Interviewer: The target is a dinitrogenase iron-molybdenum cofactor biosynthesis protein from Paenibacillaceae, possibly a single domain of it: MEFQVAVASLDGVLINQHFGKNREFLIYRIQDNGEYELAERRELAAPCQSGQHHEDALVQAAKQLQDCSFVLVARIGPGAEKILAAHGIKAFEIYDRIDRAIDRLIQYLNGIKKKQESSTS

The starting design is a nanobody, numbered sequentially along the chain, as is the target: EVKLVESGGGLVQPGGSLRLSCAASGSDSNFPIMGWYRQTPGKQRDLVADIIIDGNPYYGDSVKGRFTISRDNTKNTVYLQMNSLKPEDTAVYYCYGQITLYNQYWGQGTQVTVSS

How does it sit?

Designer: All structures and binding effects here are computed, not measured. The binder's P32 and I33 in CDR1 rest on the target's loop residues V13 and L14, and I33 also reaches R97. In CDR2, D50 forms salt bridges with the target's R97 and helical R100, I52 lies against L14 and Y95, the I53 backbone hydrogen-bonds to Y95, and Y58 leans on R100. CDR3 meets V13 through Q98.

Interviewer: What happens with Y96Q? This tyrosine at the base of the binder's CDR3 only grazes the target's R97.

Designer: The mutant is a much poorer predicted binder, with no reliable placement on the target. So light a contact hardly explains that. The ring may instead support the binder's own loops.

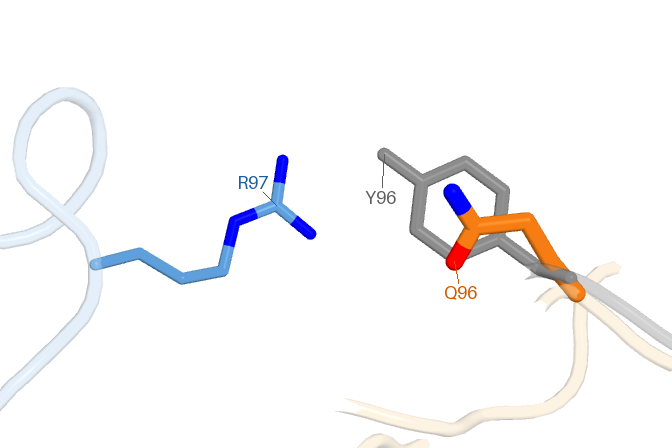
Y96Q beside the target's R97, with the old side chain in gray, the new one in orange and target residues in blue. These views use one predicted model apiece and draw its polar contacts as dashes; some don't hold up in repeat predictions, and the text doesn't count them.

Interviewer: And I52Y, where the CDR2 isoleucine lies against the target's L14 and Y95?

Designer: That is predicted to be very damaging. No convincing complex forms, probably because a long, rigid aromatic side chain overfills the space.

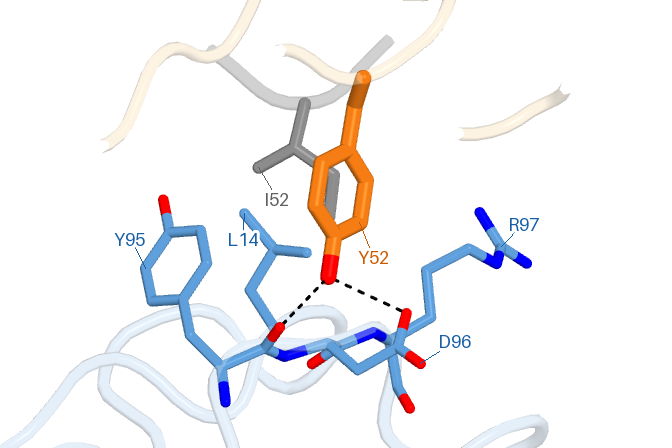
I52Y with the target's L14, Y95, D96 and R97.

Interviewer: T100 in the binder's CDR3 brushes the target's D11 and V13. What about T100L?

Designer: It gives a far poorer predicted binder whose position is uncertain. Leucine adds bulk and removes a hydroxyl, which might disturb the loop, but the contacts do not settle the cause.

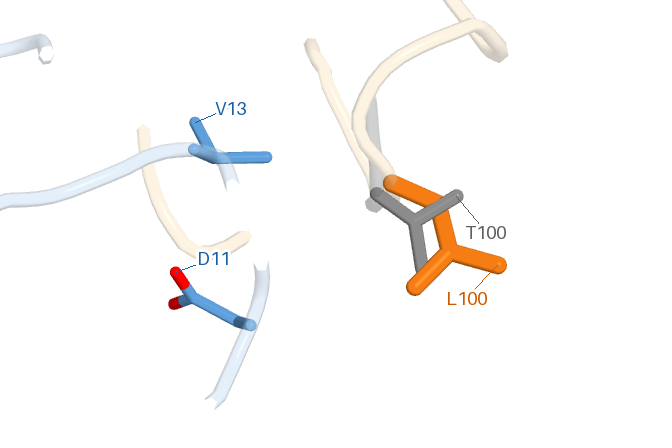
T100L near the target's D11 and V13.

Interviewer: Y58F removes the hydroxyl from the CDR2 ring that leans on the target's R100. Does that matter?

Designer: It is predicted to be tolerated, scarcely differing from the running best, and is not kept. Phenylalanine still lies on R100, so the ring seems sufficient in this setting, although the binder's I33 loses touch with the target's L14.

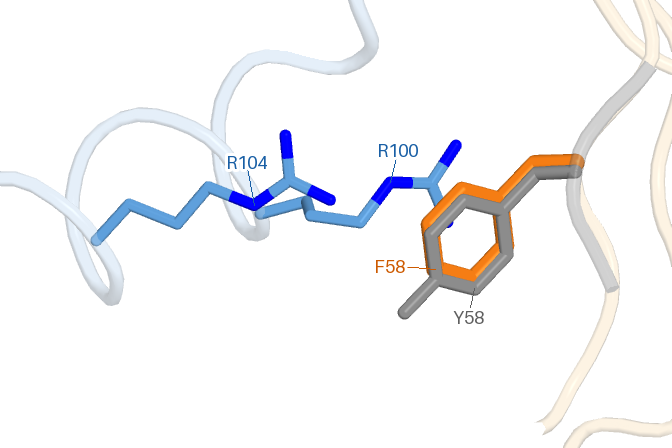
Y58F with the target's R100 and R104.

Interviewer: How does Y96N fare, at the binder tyrosine that skims the target's R97?

Designer: Predicted binding falls steeply, and the model cannot place the mutant with confidence. Both amides behave alike, suggesting that a smaller polar group cannot do the ring's job.

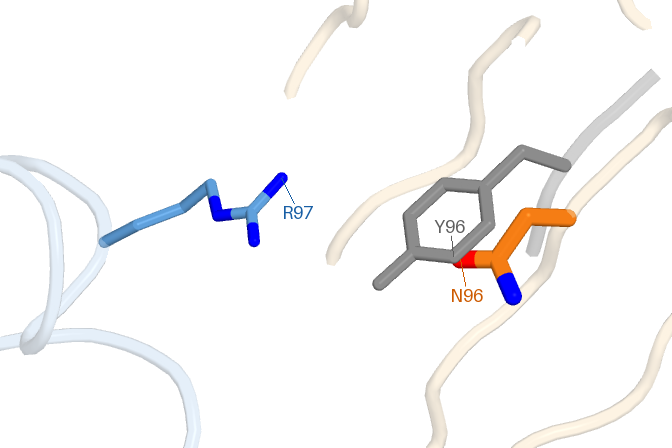
Y96N beside the target's R97.

Interviewer: D50W replaces the CDR2 aspartate paired with the target's R97 and R100. What follows?

Designer: A much poorer predicted binder, without a dependable pose. Tryptophan can stack on arginine, but it cannot balance the positive charge, and its size may also crowd the site.

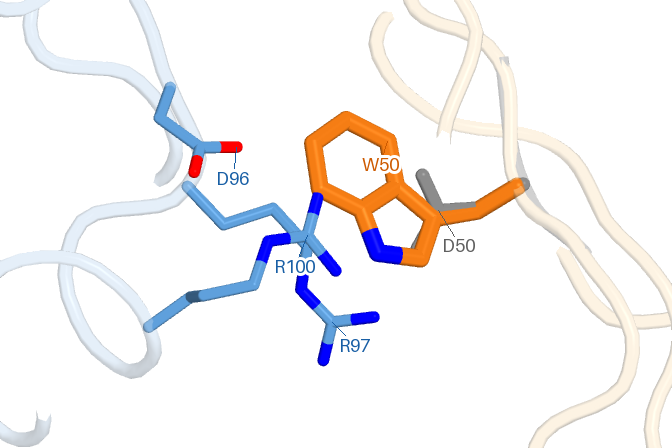
D50W laid onto the earlier design's pose, with the target's D96, R97 and R100.

Interviewer: The binder's L101, in CDR3, lightly touches the target's D11, G12, V13 and L38. What does L101Y do?

Designer: It is predicted to be tolerated, with no real gain, so leucine stays. Tyrosine settles against G12, and its backbone hydrogen-bonds to the backbone of D11. This edge appears to have room for a ring, but new contacts need not improve predicted binding.

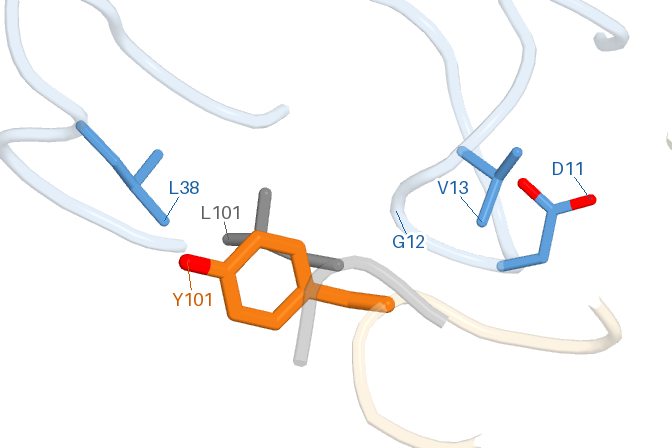
L101Y with the target's D11, G12, V13 and L38.

Interviewer: What about I33F? That CDR1 isoleucine contacts the target's V13, L14 and R97.

Designer: The edit is predicted to be severely damaging, leaving no trustworthy pose. Phenylalanine is also hydrophobic, so the likely trouble is fitting a broad ring into the middle of the interface.

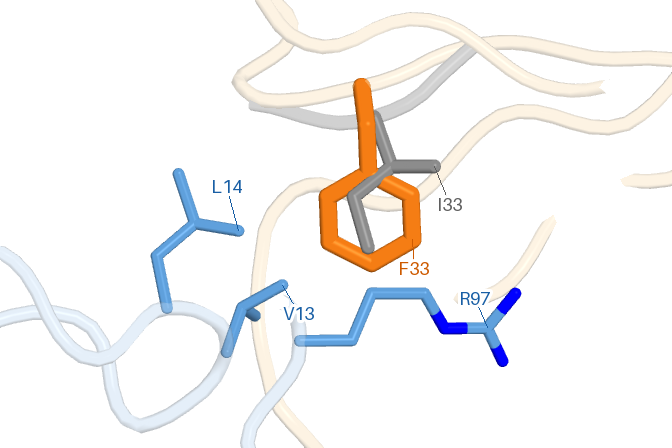
I33F laid onto the earlier design's pose, with the target's V13, L14 and R97.

Interviewer: I52L changes the binder's isoleucine against the target's L14 and Y95. How does it compare?

Designer: This mutant is a better predicted binder and becomes the running best. Leucine keeps those contacts and reaches the target's D96 too. It has the same volume but branches farther from the backbone, which plausibly improves the fit without tyrosine's bulk.

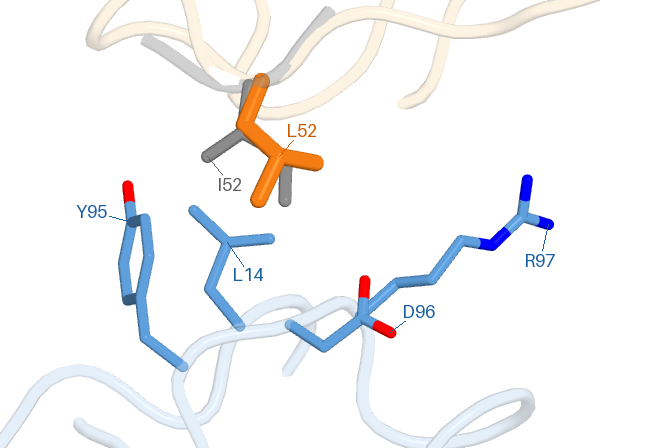
I52L with the target's L14, Y95, D96 and R97.

Interviewer: In that design, CDR2's D54 rests on the target's Y95 and hydrogen-bonds to it. What does D54P bring?

Designer: A large predicted loss, with no well-defined complex. Proline has neither a carboxylate nor a backbone NH, so it probably gives up that bond, and it may distort the turn as well.

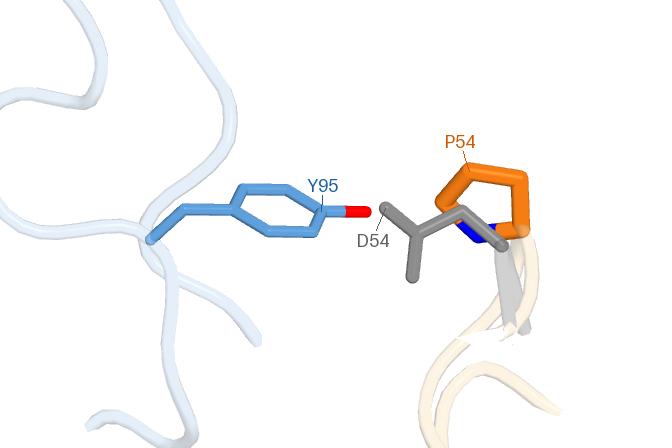
D54P beside the target's Y95.

Interviewer: What about Y58F with L52 in place? The binder's tyrosine still leans on the target's R100.

Designer: This time the mutant is a poorer predicted binder. The ring remains on R100, so the contacts do not explain the difference. An edit that is neutral in one background can apparently carry a cost in another.

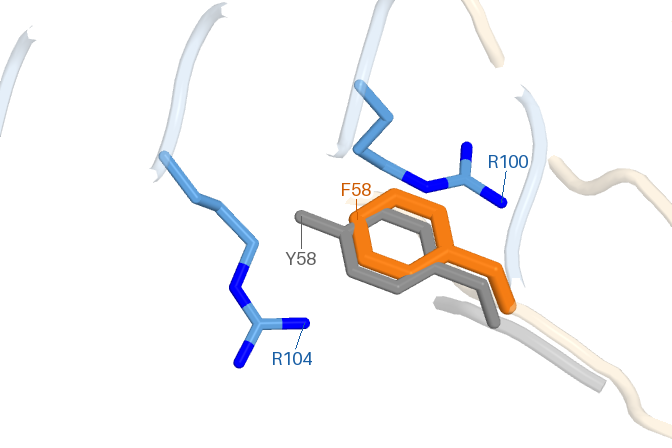
Y58F with the target's R100 and R104.

Interviewer: I99 in the binder's CDR3 has only glancing contact with the target's D11 and V13. And I99P?

Designer: It is predicted to be highly damaging. The binder shifts on the target, and proline just skims V13. Its constrained backbone likely reshapes CDR3, an effect that could spread well beyond one light contact.

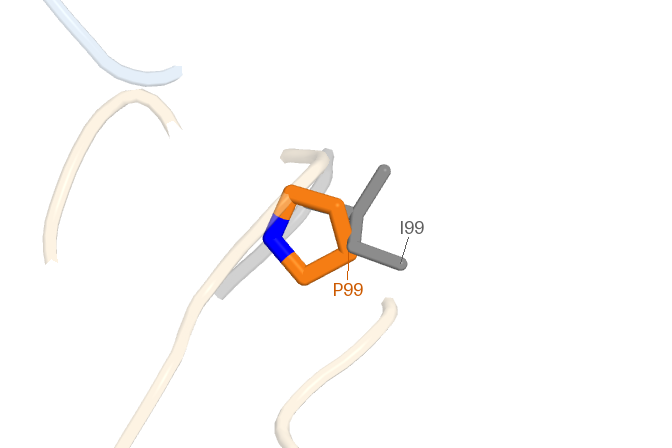
I99P, with no target residue close enough to be drawn.

Interviewer: D50S puts a small polar residue where the binder's aspartate pairs with the target's R97 and R100. What is the result?

Designer: Another far poorer predicted binder, again with no secure placement. Serine is unlikely to crowd anything, so together with tryptophan it points to the missing negative charge.

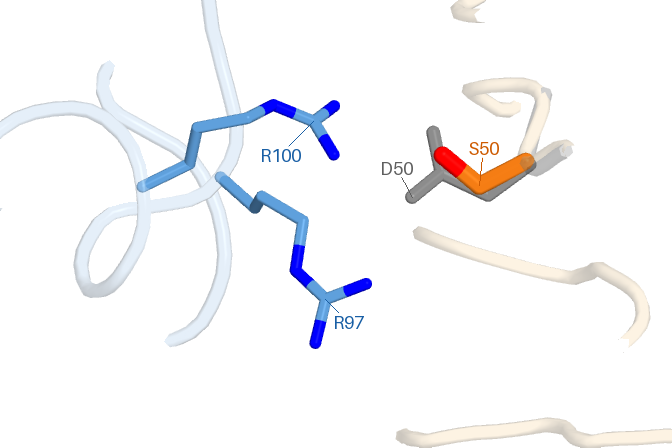
D50S laid onto the earlier design's pose, with the target's R97 and R100.

Interviewer: How about P32D+L52W+I99V? The binder's P32 sits on the target's V13 and L14, L52 meets L14, Y95 and D96, and I99 grazes D11 and V13.

Designer: The combination is predicted to be very damaging and yields no credible pose. Aspartate brings charge to a hydrophobic patch, and tryptophan recalls the bulky tyrosine at 52, but no edit can be singled out.

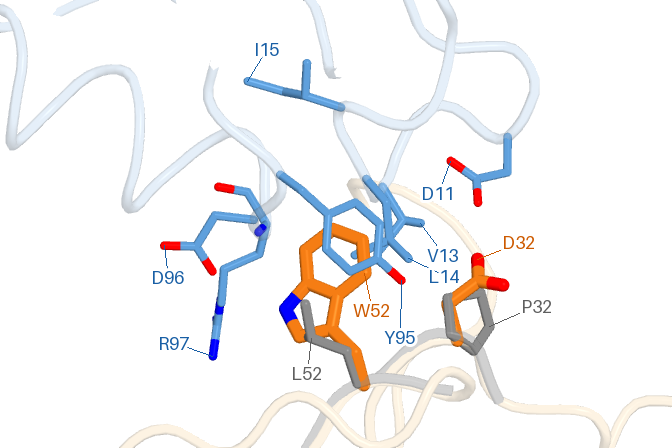
L52W and P32D laid onto the earlier design's pose, with the target's D11, V13, L14, I15, Y95, D96 and R97.

Interviewer: And I99L alone, at the CDR3 isoleucine that brushes the target's D11 and V13?

Designer: That is predicted to be advantageous, and it joins L52 in the running best. Leucine only grazes V13, so target contacts do not account for the gain. It may suit the loop's conformation, which proline seems to upset.

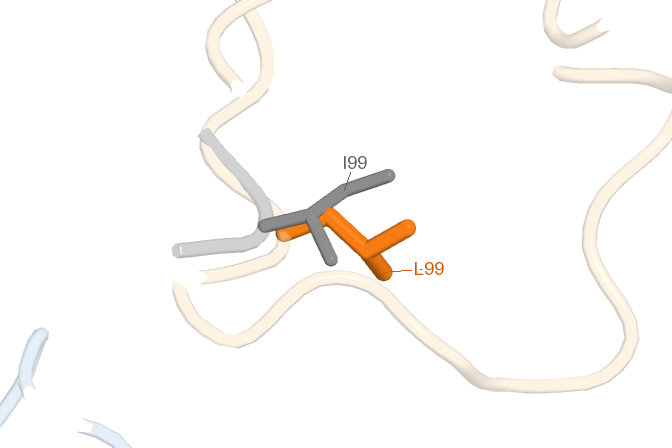
I99L, with no target residue close enough to be drawn.

Interviewer: What about N30P+I33V+Q104K? The binder's I33 touches the target's V13, L14 and R97, while N30 in CDR1 and Q104 in CDR3 make no lasting contact.

Designer: Together they give a better predicted binder, and all are carried forward. V33 keeps V13 and R97 but lets go of L14, while the binder's P32 gains the target's D11. P30 and K104 still have no stable partner on the target. The smaller valine might let CDR1 settle, proline might stiffen it, and lysine might complement nearby acidic residues, but their contributions cannot be separated.

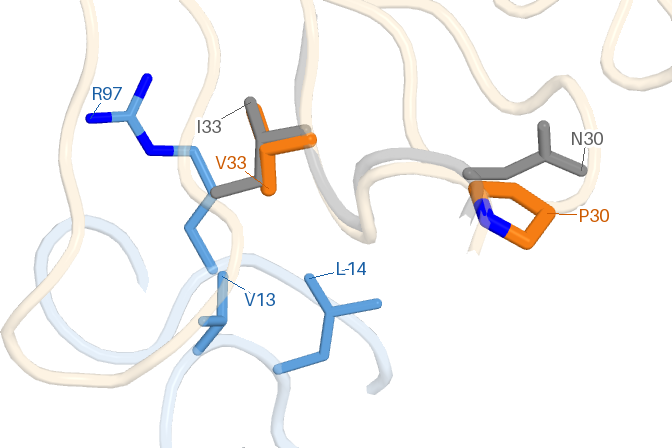
I33V and N30P with the target's V13, L14 and R97.

Interviewer: How does V33Y+D54P+Y58F compare? The binder's V33 rests on the target's V13 and R97, D54 contacts and hydrogen-bonds to Y95, and Y58 leans on R100.

Designer: It is a much poorer predicted binder. Y33 lies against R97 and hydrogen-bonds to it, but the V13 contact goes, as does the salt bridge from the binder's D50 to R97. P54 touches Y95 without the hydrogen bond, and F58 stays on R100. Tyrosine may draw R97 away from D50, though the other edits have each been costly alone, so the blame cannot be assigned.

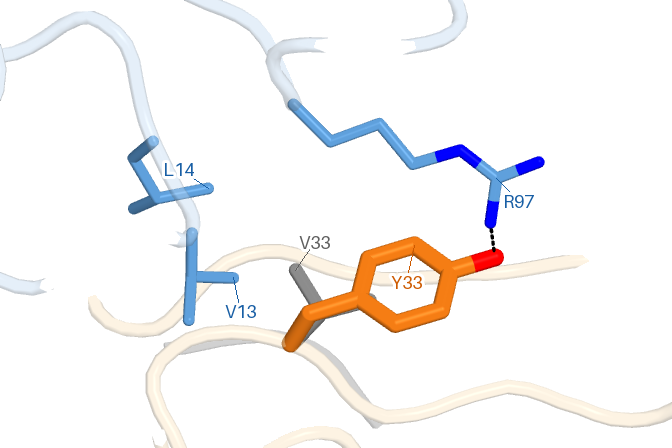
V33Y with the target's V13, L14 and R97.

Interviewer: Which design comes out best overall?

Designer: The one carrying N30P+I33V+I52L+I99L+Q104K, a far better predicted binder than the start, with a confidently modelled interface: EVKLVESGGGLVQPGGSLRLSCAASGSDSPFPVMGWYRQTPGKQRDLVADILIDGNPYYGDSVKGRFTISRDNTKNTVYLQMNSLKPEDTAVYYCYGQLTLYNKYWGQGTQVTVSS

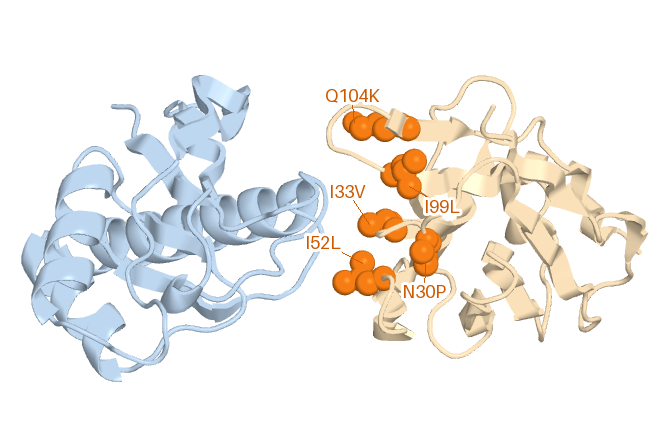
The whole final complex, with the target in pale blue, the binder in pale orange and side chains that differ from the start as orange spheres.

Interviewer: So what does this target want from a binder?

Designer: The predictions favor a negative charge at binder position 50, facing the target's R97 and R100. Tyrosines flank it in the final model, with framework Y37 hydrogen-bonding to R97 and Y58 lying on R100. The target's V13, L14 and Y95 suit modest hydrophobic side chains, namely the binder's P32, a valine or isoleucine at 33, and leucine at 52. The binder's D54 supplies a hydrogen bond to Y95, while Q98 and L101 cover the target's V13 and G12.

In CDR3, the predictions also favor keeping Y96 and T100 and placing leucine at 99, despite their light contacts. They weigh against aromatic bulk at 33 or 52, losing the charge at 50, proline at 54 or 99, and dropping the Y58 hydroxyl once L52 is present.